# Mutating a nanobody against a bacterial nucleotidyltransferase domain

The target is a bacterial polymerase beta nucleotidyltransferase domain-containing protein.

Target sequence: MTLLQRLDRERVERREALRLEVRQQLRDVLRRLNPASEVVIFGSVAEPFHFTETSDIDLALAAEPAGLSIYQLTGLLAEEMGRPVDVILLSECRFRDRILEEGELWTLPR

Starting nanobody, numbered sequentially: QVQLVESGGGLVQVGGSLRLSCVVSGSDFESSVMGWYRQAPGKRREMVADIDAYGFAVYAGSVKGRFTISRDNAKKTSYLQMNNVKPEDTGVYYCRLNDGYLYWGQGTQVTVSS

Predicted starting complex, target first:
């Protein structure tokens, strides 16, 4: 394996490690805020090896979150995560079926 | 020395069930995030499910309601229960451990026959 091949593999693996680190941070924040029993995560955060330092977090809810507005939840998530977070309602989204098929279902523990 | 050993793959009929296992050694399994990924020929490797140390499970939309990820910390083992399998579930399934470093298993083939 050449030096260039080794450096490229290390870059790809570091990118994946970042994605997994961000996902665990998101788990911890969602567990604390408990905005819904289930959330859908989509976009690059849900795509192995494609999440970068500049990536946003895309999250969808079936209904308004418990105890706060969508705008309040979005602001809290962005602050906690240290990066932009987009939160949408599936009931208001034309691409609902695509998001549900291509995204990930995150089920908050009891 | 971290090792991941997958087992349970094979041939399964459409609508059938299969249980994959991943035994981990040489790691602090109890604090890890365990995952299952899959890759079909000519396609990108995709996440199927993962589960953190607290039991927070995540599933790809394509497998929700059919697959269940679980872990047994005493046995240092992660499981993927695959129910109601479909032809599109065919591929190589990889176990992944994240204990601060990422480790991948060698993969186990699952083939769904009609």
């Amino acid at each position: 394996m050449t030096l260039l091949q080794r450096l490229d593999r290390e870059r790809v693996e570091r990118r994946e490690a970042l994605r997994l680190e961000v996902r665990q941070q998101l788990r911890d924040v969602l567990r604390r805020l408990n905005p819904a029993s289930e959330v859908v995560i989509f976009g690059s955060v849900a795509e192995p090896f494609h999440f970068t330092e500049t990536s946003d977090i895309d999250l969808a809810l079936a209904a308004e979150p418990a105890g706060l507005s969508i705008y309040q939840l979005t602001g809290l998530l962005a602050e906690e995560m240290g990066r932009p977070v987009d939160v949408i309602l599936l009931s208001e989204c034309r691409f609902r079926d695509r998001i549900l098929e291509e995204g990930e279902l995150w089920t908050l523990p009891r | 020395q971290v090792q991941l050993v997958e087992s349970g793959g094979g041939l399964v009929q459409v609508g059938g069930s299969l249980r994959l296992s991943c035994v981990v050694s040489g790691s602090d399994f109890e604090s890890s995030v365990m995952g299952w990924y899959r890759q079909a020929p000519g396609k990108r490797r995709e996440m199927v499910a993962d589960i953190d140390a607290y039991g927070f499970a995540v599933y790809a939309g394509s497998v929700k309601g059919r697959f269940t990820i679980s872990r047994d910390n005493a046995k240092k083992t992660s499981y993927l229960q695959m129910n109601n399998v479909k032809p599109e579930d065919t591929g190589v399934y990889y176990c992944r451990l994240n204990d601060g470093y990422l480790y991948w298993g060698q993969g186990t083939q699952v083939t769904v026959s009609s």

All structures and outcomes here are computed predictions, and none has been tested in an experiment.

## D50Q

Predicted affinity after D50Q stands far below that of the starting nanobody, our working design. The binder's D50, in CDR2, forms salt bridges with R23 and R27 on a target helix. Glutamine can hydrogen bond but has no charge to offer these arginines, which may be why the variant has no reliable placement on the target.

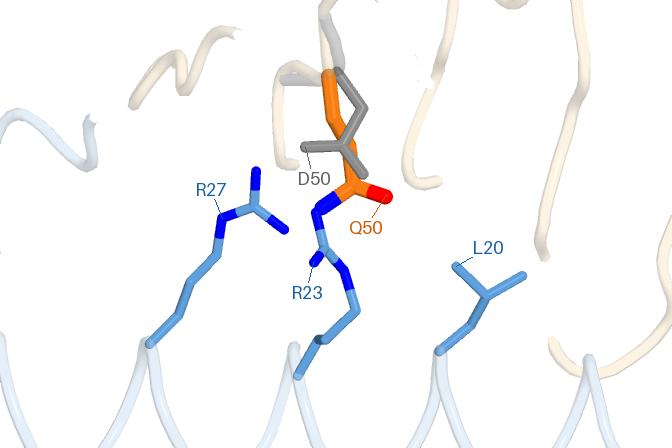
D50Q overlaid on the earlier pose near target L20, R23 and R27, with the old side chain gray, the new one orange and target residues blue. Throughout, dashed lines are the polar contacts of just the one model drawn; a bond that most other predictions lack is treated as absent in the text.

## D52Y

The D52Y variant is predicted to perform far worse than the working design. D52, also in CDR2, makes salt bridges with the target's R27 and R31 and a hydrogen bond to its Q24. Tyrosine replaces that compact charge with a bulky neutral ring, and no dependable pose emerges.

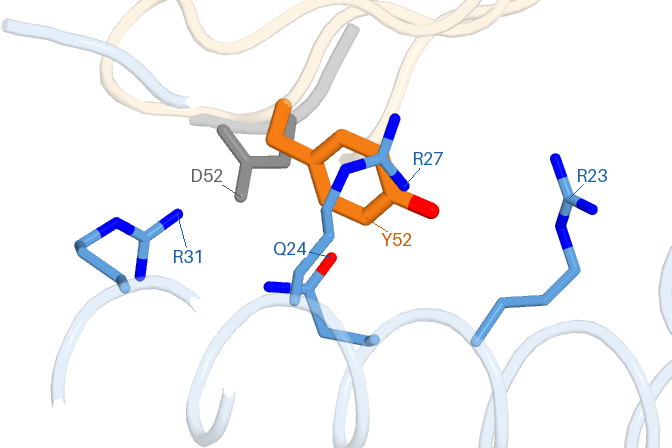
D52Y overlaid on the earlier pose, with target R23, Q24, R27 and R31.

## F56Y

Versus the working design, F56Y is expected to bind far worse. The binder's F56, in CDR2, rests against target R27, W106, T107, L108 and P109. Tyrosine adds only a hydroxyl, yet the modelled complex becomes uncertain. This largely nonpolar patch may have little room for an extra polar group.

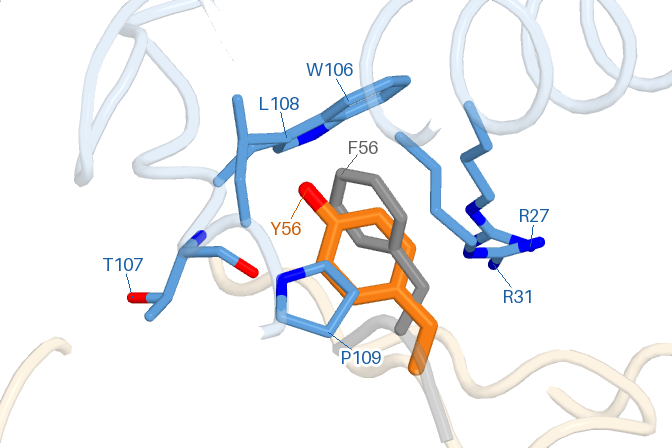
F56Y with target R27, R31 and W106 through P109.

## D52N

With D52N, the binder is predicted to hold the target about as tightly as the working design does. It sits differently, though: N52 touches the target's F49, in place of aspartate's links to Q24, R27 and R31. A similar result in another pose does not show that the charge is dispensable in the original one. The working design keeps D52.

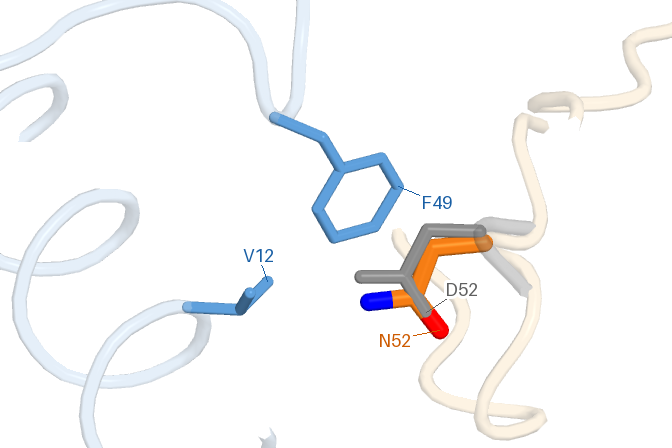
D52N near target V12 and F49, with the old binder laid onto the new pose.

## I51W

For the I51W variant, computed affinity falls far below the working design's. I51, in CDR2, only grazes the target's R27, so lost contacts do little to explain why the variant finds no convincing pose. This position usually faces into a nanobody's core, where tryptophan could distort the support for CDR2.

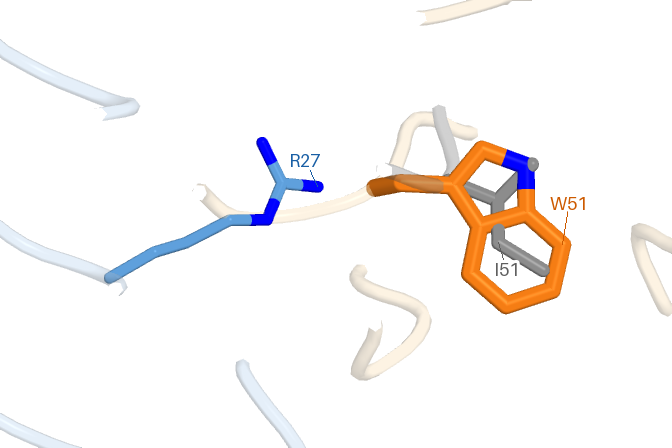
I51W overlaid on the earlier pose beside target R27.

## V58H

Predicted affinity after V58H lies far beneath that of the working design. The binder's V58, in CDR2, nestles against E104 and W106 on a target strand, while its neighbors A57 and Y59 hydrogen bond to that strand's backbone. Histidine is larger and more polar and might disturb this close pairing. Its pose is unresolved.

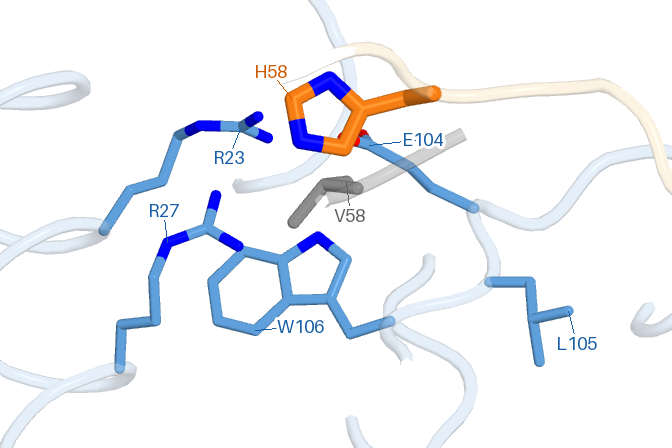
V58H with target R23, R27, E104, L105 and W106.

## V58E

Against the target, V58E is predicted to do far worse than the working design. The model cannot place it with confidence. Glutamate would put a negative charge where valine touches the target's own acidic E104, and it is also less suited to a strand conformation. Either could contribute.

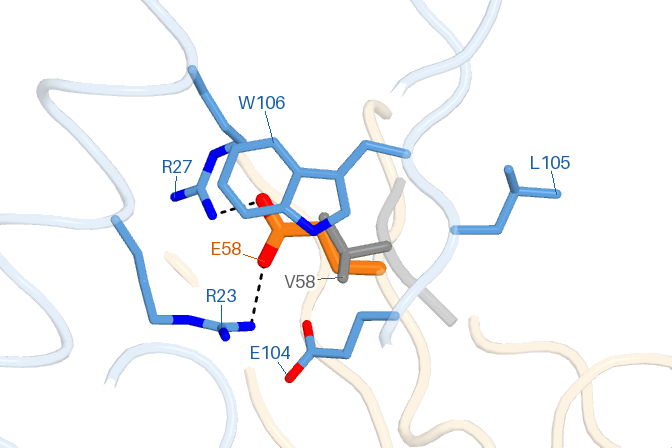
V58E with target R23, R27, E104, L105 and W106.

## D52I

Compared with the working design, D52I is expected to bind about equally well. As with asparagine, the nanobody adopts a different pose, and residue 52 meets the target's F49 instead of its arginines. Isoleucine is a plausible partner for an aromatic ring, but the move brings no clear gain, so D52 stays.

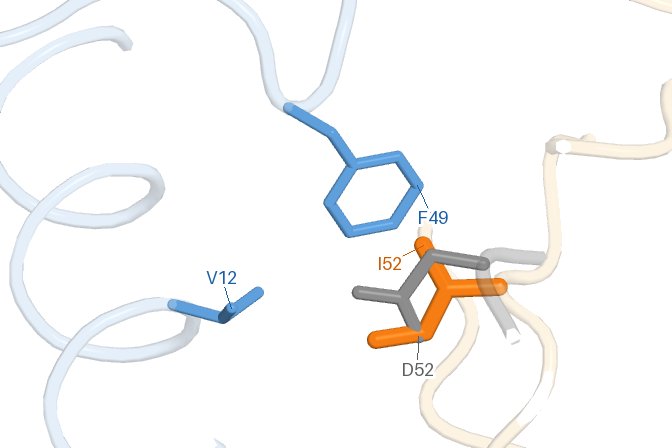
D52I near target V12 and F49, with the old binder laid onto the new pose.

## V58Y

With V58Y, the modelled binder grips the target far less tightly than the working design. A large ring replaces the valine beside target E104 and W106, and no trustworthy pose results. Histidine, glutamate and tyrosine are all longer and more polar than valine, suggesting that this spot suits a compact, nonpolar side chain.

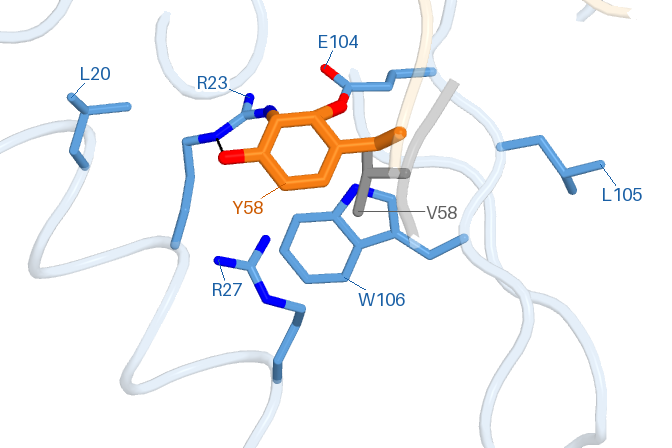
V58Y with target L20, R23, R27 and E104 through W106.

## D50L

For D50L, predicted affinity drops steeply relative to the working design. Leucine is close to aspartate in size and shape but cannot form its salt bridges with target R23 and R27. The variant has no settled pose, which suggests that filling the space is not enough.

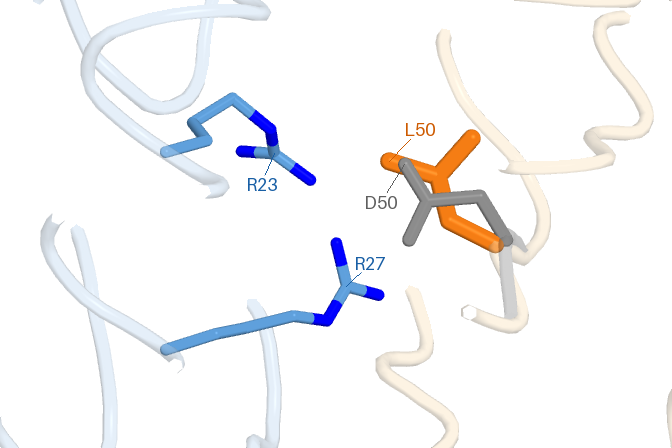
D50L overlaid on the earlier pose, with target R23 and R27.

## D50G

Computed affinity after D50G stands far below the working design's. Glycine removes the side chain that reaches target R23 and R27, and the placement is again unreliable. Polar, greasy and tiny replacements all fare alike here, so the likeliest common cause is the missing negative charge.

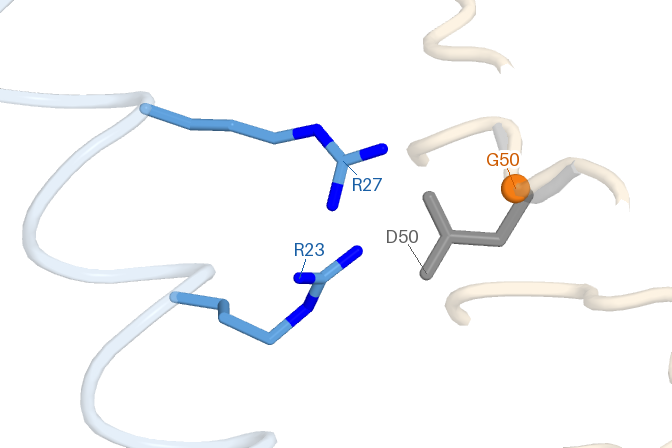
D50G overlaid on the earlier pose, with target R23 and R27.

## F56E

The F56E variant is predicted to perform far worse than the working design. Glutamate might seem a natural partner for the nearby target arginines, but no credible complex appears. It gives up the nonpolar surface that phenylalanine lays against target W106, L108 and P109, and burying a charge there is probably costly.

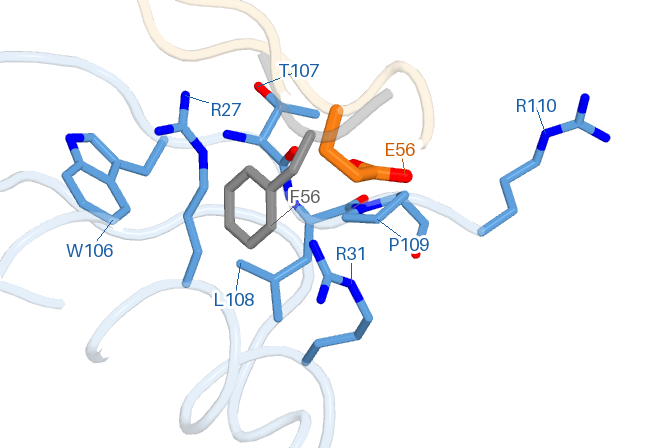
F56E overlaid on the earlier pose, with target R27, R31 and W106 through R110.

## F56I

Versus the working design, F56I is expected to bind far more weakly. Isoleucine keeps the position hydrophobic, yet its pose is doubtful too. It branches right next to the backbone, a shape that may fit poorly where phenylalanine reaches between target R27 and W106. Nonpolar character alone does not seem sufficient.

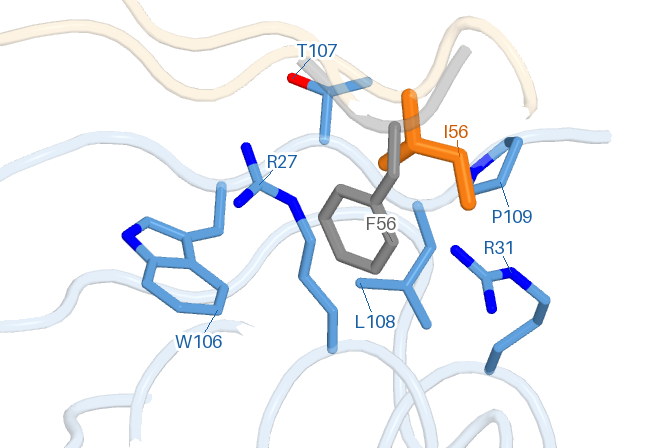
F56I overlaid on the earlier pose, with target R27, R31 and W106 through P109.

## D52T

With D52T, the binder's predicted hold on the target is far looser than the working design's. Threonine is small and polar but cannot replace the salt bridges to target R27 and R31, and the model settles on no clear arrangement. The contacts do not explain why asparagine and isoleucine find an alternative when threonine does not.

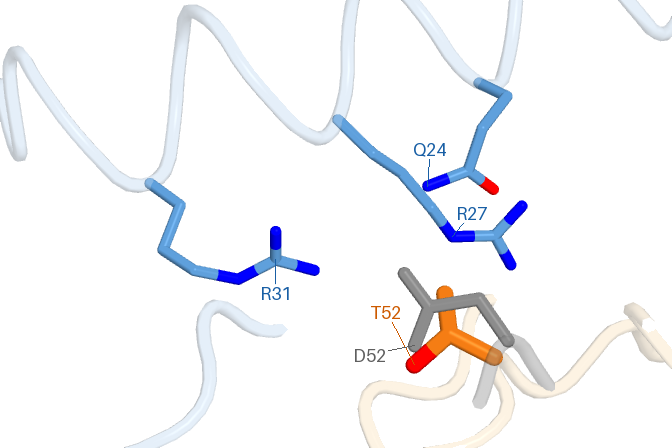
D52T overlaid on the earlier pose, with target Q24, R27 and R31.

## D52W

For the D52W variant, predicted affinity falls relative to the working design. The nanobody shifts, and W52 lies against target D8, V12, F49 and H50, a broad contact that does not appear to repay the move. No replacement tried at 52 reliably keeps the original pose, so aspartate's charge probably helps anchor it.

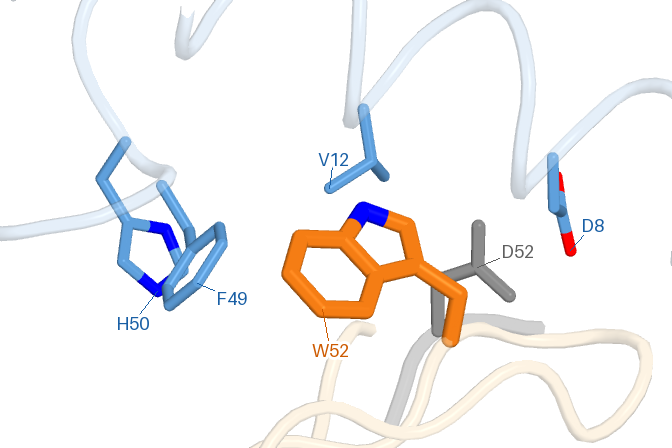
D52W with target D8, V12, F49 and H50, the old binder laid onto the new pose.

## F56L

Predicted affinity after F56L stands above that of the working design. Leucine keeps the backbone hydrogen bond to target R27 and still fits against R27, W106 and L108, though the side-chain contacts with T107 and P109 drop away. Like phenylalanine, it is nonpolar and branches one carbon farther out than isoleucine. That shape, with less bulk, may let CDR2 settle more comfortably.

Elsewhere, the binder's Y59 now touches target T107, and its K64 hydrogen bonds to the backbone of target L100. Framework residue Y37 loses its contacts with target R19 and P48, and framework R44 no longer lies against target H50. F56L is carried into the working design.

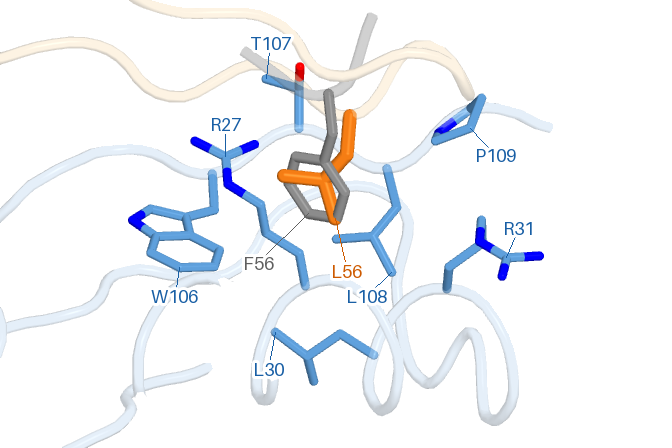
F56L with target R27, L30, R31 and W106 through P109.

## V33I

Against the target, V33I is predicted to perform better than the working design containing L56. V33, in CDR1, just brushes the target's Q24, while isoleucine brushes R27 as well. The extra carbon may fill a little space beside the helix, though such light contacts explain the gain only tentatively. The working design now carries both V33I and F56L.

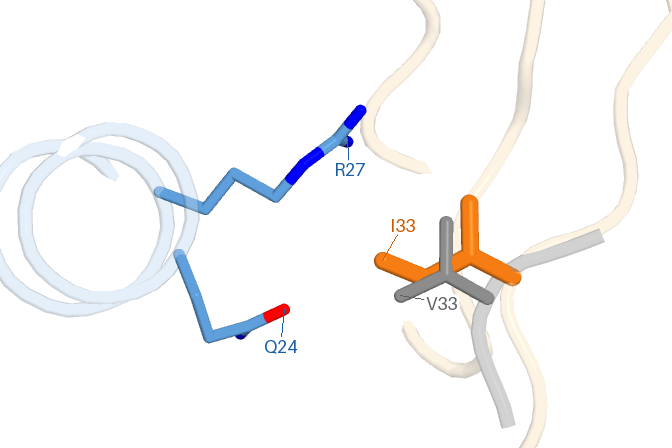
V33I with target Q24 and R27.

## A57M

Versus this working design, A57M is expected to bind better. At this CDR2 position, methionine preserves alanine's backbone-to-backbone hydrogen bond with target T107 and adds no clear side-chain contact. The binder's D52 regains a salt bridge with target R31, which had lapsed along the way. Meanwhile, its L56 loses the backbone hydrogen bond to target R27, and its Y59 stops touching target T107.

The benefit may come from a small adjustment of CDR2, but the contacts do not establish that. A57M is kept.

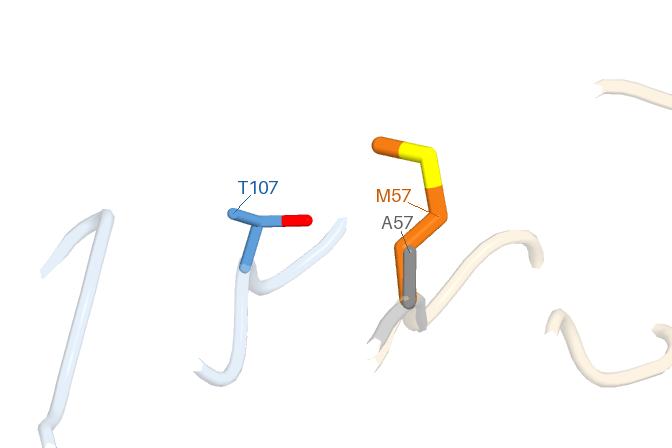
A57M beside target T107.

## What this target wants from a binder

The best design combines V33I, F56L and A57M. It is predicted to bind far better than the starting nanobody, with a confidently modelled interface.

Final sequence: QVQLVESGGGLVQVGGSLRLSCVVSGSDFESSIMGWYRQAPGKRREMVADIDAYGLMVYAGSVKGRFTISRDNAKKTSYLQMNNVKPEDTGVYYCRLNDGYLYWGQGTQVTVSS

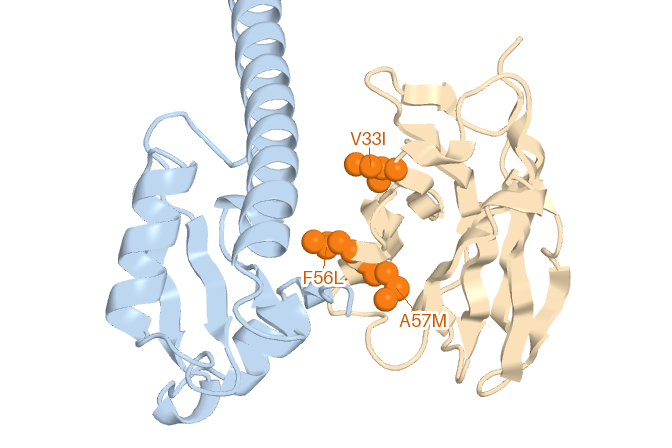
The whole final complex, with the target pale blue, the binder pale orange and the side chains that differ from the start as orange spheres.

The predictions favor an interface carried mainly by CDR2, which spans a target helix and a neighboring strand. Facing the helix, they favor aspartate at binder positions 50 and 52. In the final complex both pair with target R27, and D52 also pairs with R31. The binder's I33 adds a nonpolar contact with R27, while its Y54 rests against R31.

Along the strand, the predictions favor backbone pairing: binder M57, Y59 and G61 hydrogen bond to target T107, L105 and G103, respectively. Compact, nonpolar V58 sits against target E104 and W106, with framework M47 and K64 lending further contacts. Methionine is preferred over alanine at 57, for reasons that remain unclear.

Between helix and strand, binder position 56 appears to need a hydrophobic side chain of a particular shape. Leucine does best of those tried, touching target R27, W106, L108 and P109 in the final model.

The predictions argue against neutralizing D50, putting tryptophan at 51, placing tyrosine, glutamate or isoleucine at 56, or making 58 larger and more polar. Replacing D52 at best matches the predicted binding, and does so only in a different pose.